# Mutational analysis of a minibinder against ribosomal protein uS17

The target was small ribosomal subunit protein uS17.

Target sequence: MSPEPKASTTNTPAAPRTRRKTEIGVVASDKMDKTRRIVVERLVPHPKYGKMMKRRTVCHAHDEANETHVGDTVEIMETRPLSKLKRWRIVRIVRKGAQQALAGEGQPNAQG

Starting binder sequence: SEEEELVERLWNMIDEAEDAGDIEGLYRIRRFIKRYIKERGRVSEDIEDALVMAALKIRRLEEMMAAAAESQ

A model of the two together, with the target as the first chain:
Amino acid sequence: MSPEPKASTTNTPAAPRTRRKTEIGVVASDKMDKTRRIVVERLVPHPKYGKMMKRRTVCHAHDEANETHVGDTVEIMETRPLSKLKRWRIVRIVRKGAQQALAGEGQPNAQG
Amino acid sequence: SEEEELVERLWNMIDEAEDAGDIEGLYRIRRFIKRYIKERGRVSEDIEDALVMAALKIRRLEEMMAAAAESQ
Repeated sequence: MSPEPKASTTNTPAAPRTRRKTEIGVVASDKMDKTRRIVVERLVPHPKYGKMMKRRTVCHAHDEANETHVGDTVEIMETRPLSKLKRWRIVRIVRKGAQQALAGEGQPNAQG
Repeated sequence: SEEEELVERLWNMIDEAEDAGDIEGLYRIRRFIKRYIKERGRVSEDIEDALVMAALKIRRLEEMMAAAAESQ
């Protein structure tokens, strides 16, 4: 019988009762230190209209290194609450987003 | 509130334009939001979210249009 890993440095295997959920979302704000505002979109069918509707949830996720920026697509993983709103952490950058386009021309906060 | 109603309208317009593949519609929405932010100076985070998401949806449509042209 192999002993379980003792160190908390390893990934948690499939949890017995609570699995850590992951979601894919877009960084909508990177203004807070070590915290990112993530918009997660899902398609849900609307029972009345028969069309797919988009549902959006705002999640606040921890970014220890401040390495994600507005427009990045990230994977976030559910964690115990770190504050009243922050119960996610960023585990990877899935795709670098449109921050290059937003940082180029037409910025709303251009210095003038 | 009035701004919450605007946010809901913006998302409805964004979703309709995306569903129709109406990139010109998305450009107009993005321009409207940029102007709205500029005129007010401070807006709710929901308005800023809508700007970011409109820009990303524009990029996605541009990529899809480029892929379709390549297949011709």

All structures and binding outcomes described here are predictions, with no experimental measurements behind them.

(1) The first candidate carried D49Y in binder helix 3, where the aspartate lay against target A28, R37 and V39 and formed a salt bridge with R37. Per the model, D49Y probably lowered affinity sharply, and the starting design remained the incumbent, the best design so far. The candidate could not be placed reliably on the target. Tyrosine removed the charge that paired with R37 and may also have been too bulky for the site.

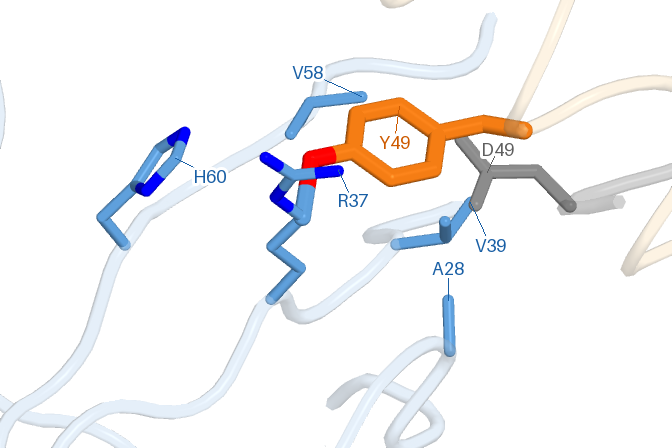
Binder D49Y near target A28, R37 and V39, with the old side chain in gray, the new one in orange and target residues in blue. The close-ups each come from a single predicted structure, whose polar contacts are dashed; the discussion ignores those that don't recur across predictions.

(2) K57H replaced a helix 3 lysine that formed a salt bridge with target E41 while lying near the like charges of target K54 and R56. Engineered into the incumbent, the mutation was predicted to loosen binding greatly and was discarded. No dependable binding mode emerged. Histidine is shorter than lysine and mostly uncharged, so it probably could not sustain the pairing with E41.

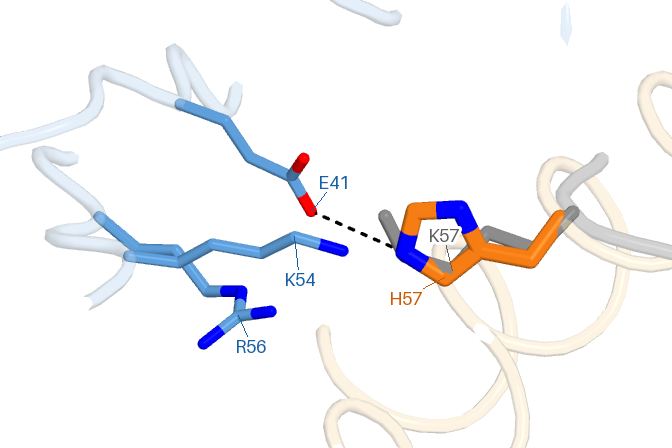
Binder K57H with target E41, K54 and R56.

(3) E48R and D49P were combined in helix 3. Binder E48 had paired with target K31, and D49 with target R37. Predicted binding moved steeply downward relative to the incumbent, and neither mutation was kept. The model found no convincing arrangement of the complex. Charge reversal beside K31, loss of the acid facing R37 and a helix-distorting proline were all plausible causes, but could not be separated.

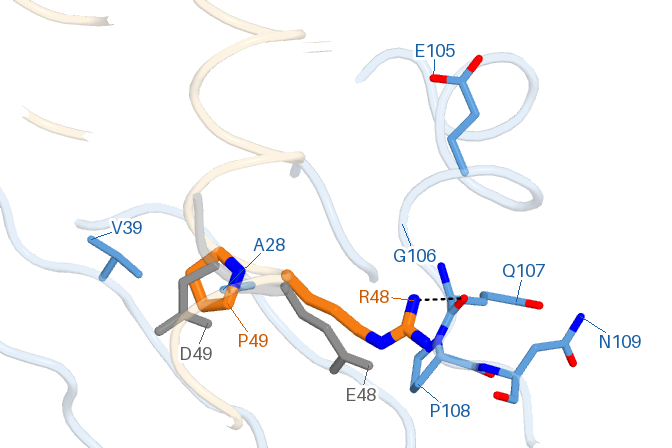
Binder E48R and D49P with target A28, V39 and E105 through N109.

(4) R59E reversed the charge of a helix 3 arginine that only grazed target G97 and A98. Per the model, it probably lowered affinity substantially, and the incumbent stood. The candidate's position on the target was uncertain, and the arginine's marginal contacts did not explain so large a loss.

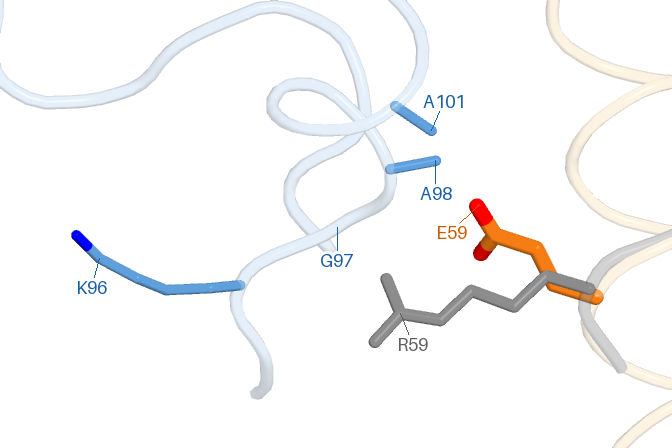
Binder R59E, superimposed on the earlier design's pose, with target K96, G97, A98 and A101.

(5) I37N put a polar side chain in place of a helix 2 isoleucine that had no persistent contact with the target. The mutation was predicted to roughly preserve binding and was not adopted. The asparagine likewise made no lasting contact, although the binder shifted and its K34 gained a salt bridge with target E105. That rearrangement apparently brought no net benefit.

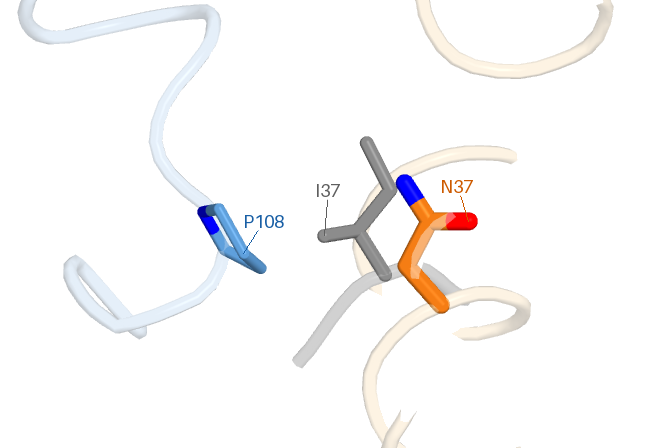
Binder I37N with target P108.

(6) R59Q substituted a neutral amide for the helix 3 arginine that skimmed target G97 and A98. Predicted binding moved upward, and this candidate became the incumbent. The binder settled into a different position, with Q59 lightly touching target R95 and A98. Removing a positive charge near target R95 may have helped, although repulsion alone could not explain why glutamate had fared so poorly here.

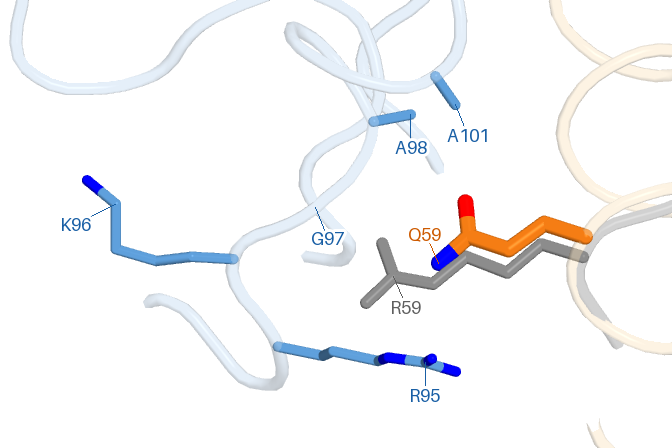
Binder R59Q with target R95, K96, G97, A98 and A101.

(7) I29V trimmed a methylene group from a helix 2 residue that made no sustained contact with the target. Per the model, it probably boosted affinity, and it was carried forward with R59Q. The valine also stayed out of the interface, but binder R60 gained a hydrogen bond to target T73. The effect was presumably indirect, perhaps through a small adjustment in how the binder's helices packed together.

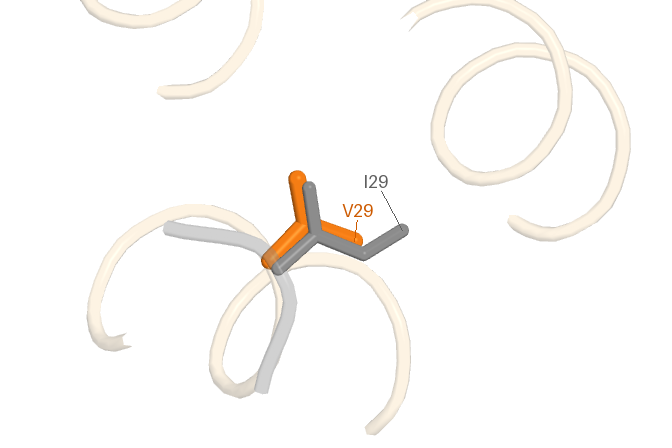
Binder I29V, with no target residue near enough to be drawn.

(8) D19A in helix 1 was paired with E45Q in helix 3. In the incumbent, D19 formed a salt bridge with target K54, while E45 rested against target R37 and paired with its charge. Together the mutations were predicted to loosen binding greatly, and both were dropped. A19 had no consistent contact, and Q45 still touched R37 but without the salt bridge. Weaker charge complementarity with this basic surface was the likely cause, though the share of each mutation was unknown.

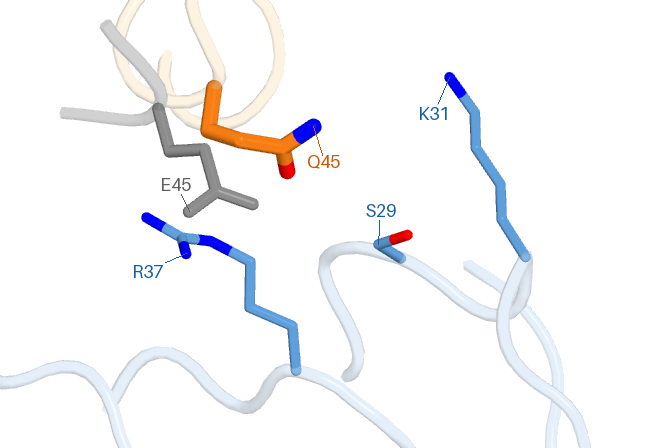
Binder E45Q with target S29, K31 and R37.

(9) R60P replaced the helix 3 arginine that hydrogen-bonded to target T73 and lay near the positive charge of target R95. Modelled binding moved far downward, leaving the incumbent in place. The proline did not engage the target, and contacts changed elsewhere, with binder L56 now meeting target G71. Besides forfeiting the bond to T73, proline lacks the backbone amide hydrogen that a helix needs, so it may have distorted the main binding helix.

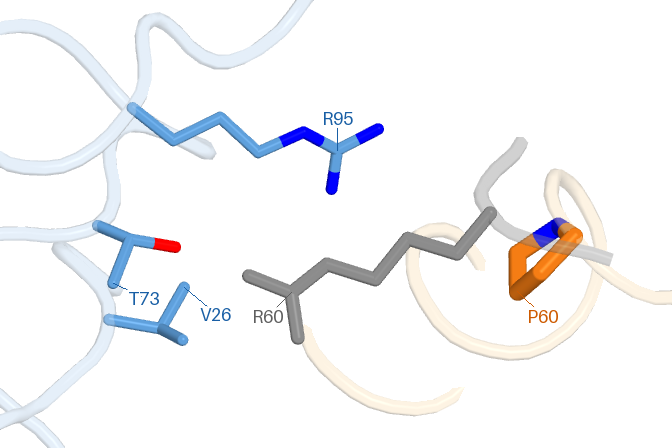
Binder R60P with target V26, T73 and R95.

(10) D15E in helix 1 was combined with D49I in helix 3. Binder D15 had formed salt bridges with target K54 and R56, close to the like charge of target E41, while D49 had contacted target V39 and paired with target R37. Per the model, the combination probably lowered affinity severely, and it was rejected. E15 touched K54 without forming a salt bridge, and I49 lay against target A28, R37 and V58. The binder also shifted, and its R60 lost the bond to target T73. The new hydrophobic contact apparently could not make up for the lost ionic pairs, although neither mutation was isolated in this candidate.

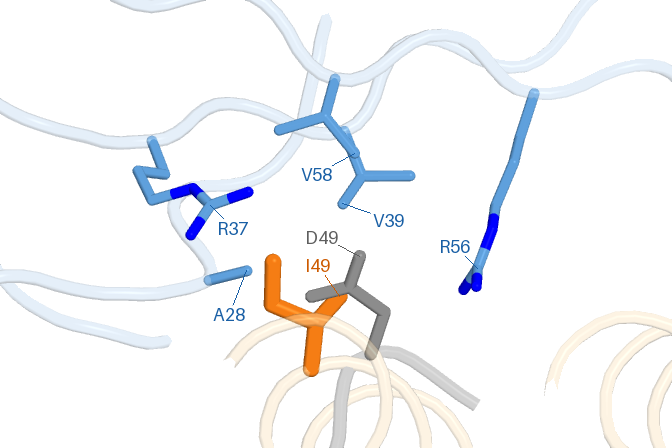
Binder D49I with target A28, R37, V39, R56 and V58.

(11) D49Y was next made in the background containing I29V and R59Q, where the aspartate still contacted target V39 and formed a salt bridge with target R37. The mutation was predicted to loosen binding drastically and was not kept. Again the model gave no reliable placement. Tyrosine, proline and isoleucine at this position had all accompanied large losses, consistent with a need for a compact acid facing R37, though only tyrosine had been tested alone.

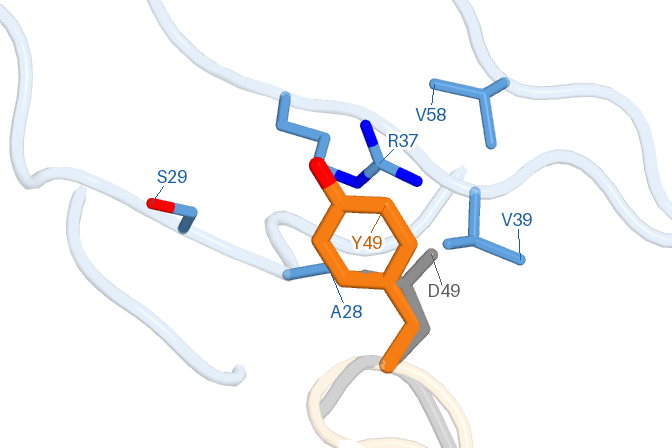
Binder D49Y, overlaid on the earlier design's pose, with target A28, S29, R37, V39 and V58.

(12) D15E alone lengthened the helix 1 acid that paired with target K54 and R56. Predicted binding moved sharply downward, and the incumbent was retained. E15 still touched K54 but kept a salt bridge only with R56. In helix 3, binder V52 lost contact with target V70, and binder L56 moved from target V26 to G71. Because the charge was unchanged, the loss probably reflected geometry: accommodating the longer acid may have disturbed hydrophobic packing elsewhere.

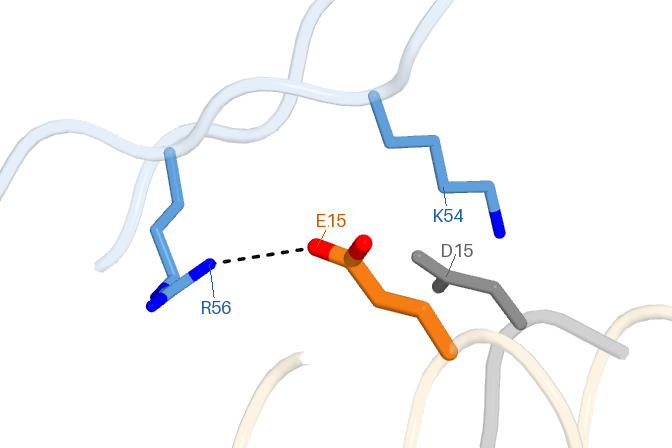
Binder D15E with target K54 and R56.

(13) A55N and R60L were introduced together in helix 3. Binder A55 had no regular partner on the target, whereas R60 hydrogen-bonded to target T73 near target R95. Per the model, the pair probably lowered affinity, and it was set aside. N55 formed no stable contact, and L60 rested against R95 without the bond to T73. Losing that bond may have outweighed any relief of repulsion, but asparagine's low helix propensity could also have contributed.

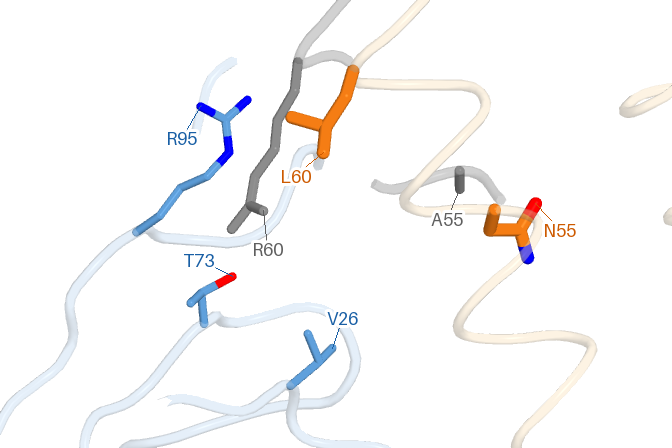
Binder A55N and R60L with target V26, T73 and R95.

(14) D15Y placed an aromatic residue in helix 1, where the aspartate bridged to target K54 and R56 and lay near target E41. Engineered into the incumbent, it was predicted to leave binding about the same and was not carried forward. Y15 lay against E41 and K54 and hydrogen-bonded to E41, while binder E8 gained a salt bridge with R56 and binder V52 lost contact with target A28. The new interactions plausibly offset those lost, suggesting that a charge at position 15 was not essential.

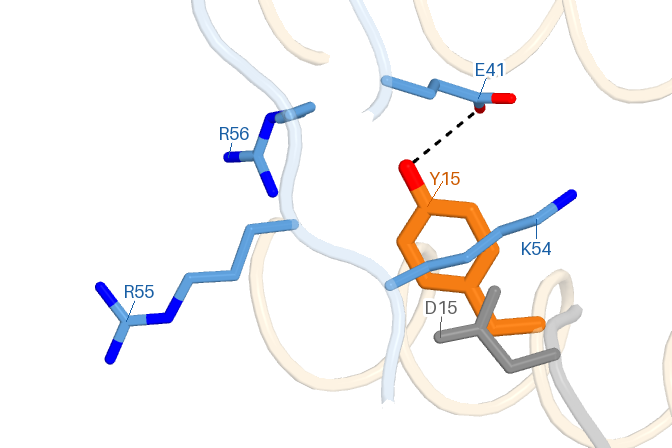
Binder D15Y with target E41, K54, R55 and R56.

(15) W11Y in helix 1 was combined with L56V in helix 3. The tryptophan had rested against target R56, and the leucine against target V26. Predicted binding moved upward, and the candidate became the incumbent. Y11 maintained the contact with target R56, binder V56 touched both V26 and G71 of the target, and binder Q59 gained contact with target G97. The smaller side chains may have let the binder seat more closely, but neither mutation could be credited individually.

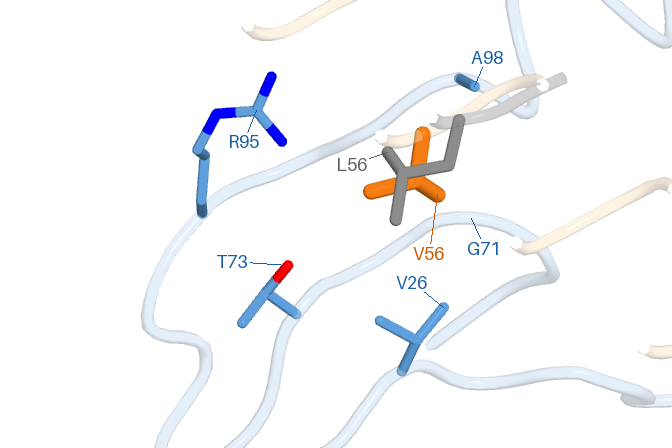
Binder L56V with target V26, G71, T73, R95 and A98.

(16) Q59E changed the helix 3 glutamine that now lay against target G97 and A98 and hydrogen-bonded to the A98 backbone. Per the model, it probably did not alter affinity appreciably, and glutamine was retained. E59 kept the contact and hydrogen bond with A98, though not the contact with G97, so its similar shape appeared sufficient. Glutamate here had been strongly disfavored in the starting design, which suggested that its effect depended on the other mutations and on how the binder sat.

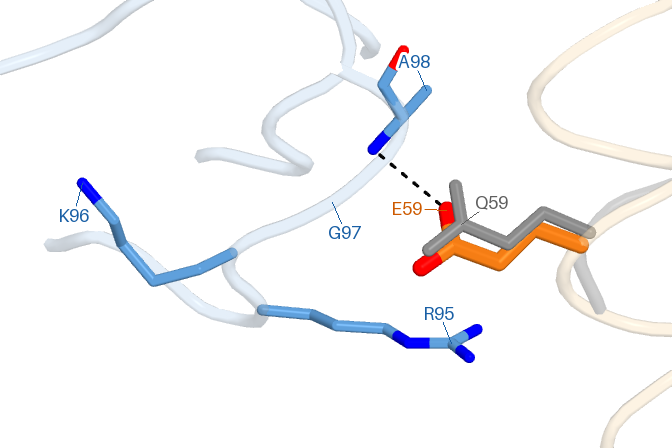
Binder Q59E with target R95, K96, G97 and A98.

(17) D15Y and Q59Y introduced tyrosines into helices 1 and 3. Binder D15 had touched target K54 and paired with target R56, while Q59 had contacted target G97 and A98. Together the mutations were predicted to loosen binding greatly, and the incumbent stood. No well-defined complex was obtained. The earlier tolerance of D15Y cast suspicion on a bulky ring at position 59, but Q59Y was never tested alone and the background had since changed.

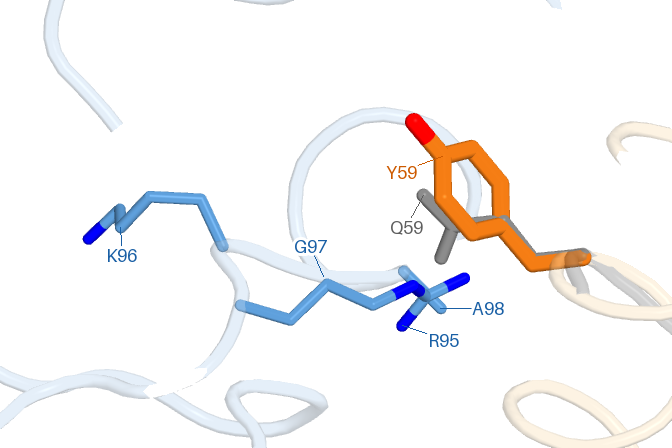
Binder Q59Y, superimposed on the earlier design's pose, with target R95, K96, G97 and A98.

The best design overall was candidate 15, which carried W11Y, I29V, L56V and R59Q. It was predicted to bind far better than the starting design, and its interface was modelled with confidence.

Final binder sequence: SEEEELVERLYNMIDEAEDAGDIEGLYRVRRFIKRYIKERGRVSEDIEDALVMAAVKIQRLEEMMAAAAESQ

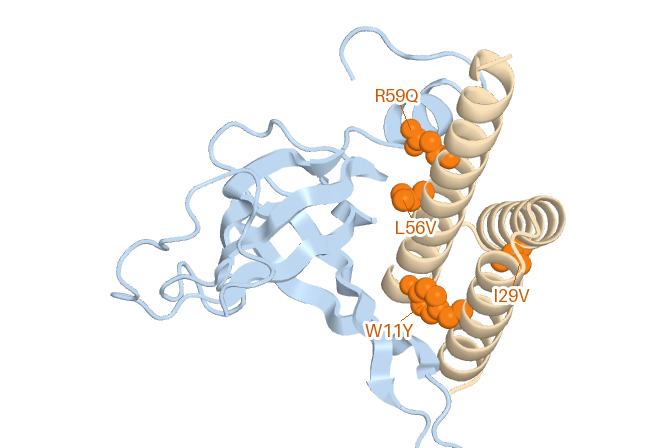
The final complex, with the target in pale blue, the binder in pale orange and side chains that differ from the start as orange spheres.

Taken together, the predictions favored a hydrophobic strip on binder helix 3, flanked by charges complementary to the target. In the strip, V52 covered target A28 and V70, M53 covered target V26, V39 and E41, and a compact valine at position 56 met target V26 and G71. Acids at binder positions 45, 46 and 49 surrounded target R37, with the clearest support for aspartate at 49. Binder E48 paired with target K31, and lysine at 57 was preferred to histidine opposite target E41. Helix 1 engaged target K54 and R56 through an aromatic residue at 11, aspartate at 15 and glutamate at 18.

At the edge of the site, the predictions favored glutamine over arginine at binder position 59, beside target G97 and A98. Nearby, binder A55 met target L102 and binder E63 paired with target R95, while valine at 29 appeared to help from outside the interface. The models argued against removing the acids that face target R37, lengthening binder D15 to glutamate, placing proline in helix 3 and combining tyrosines at 15 and 59.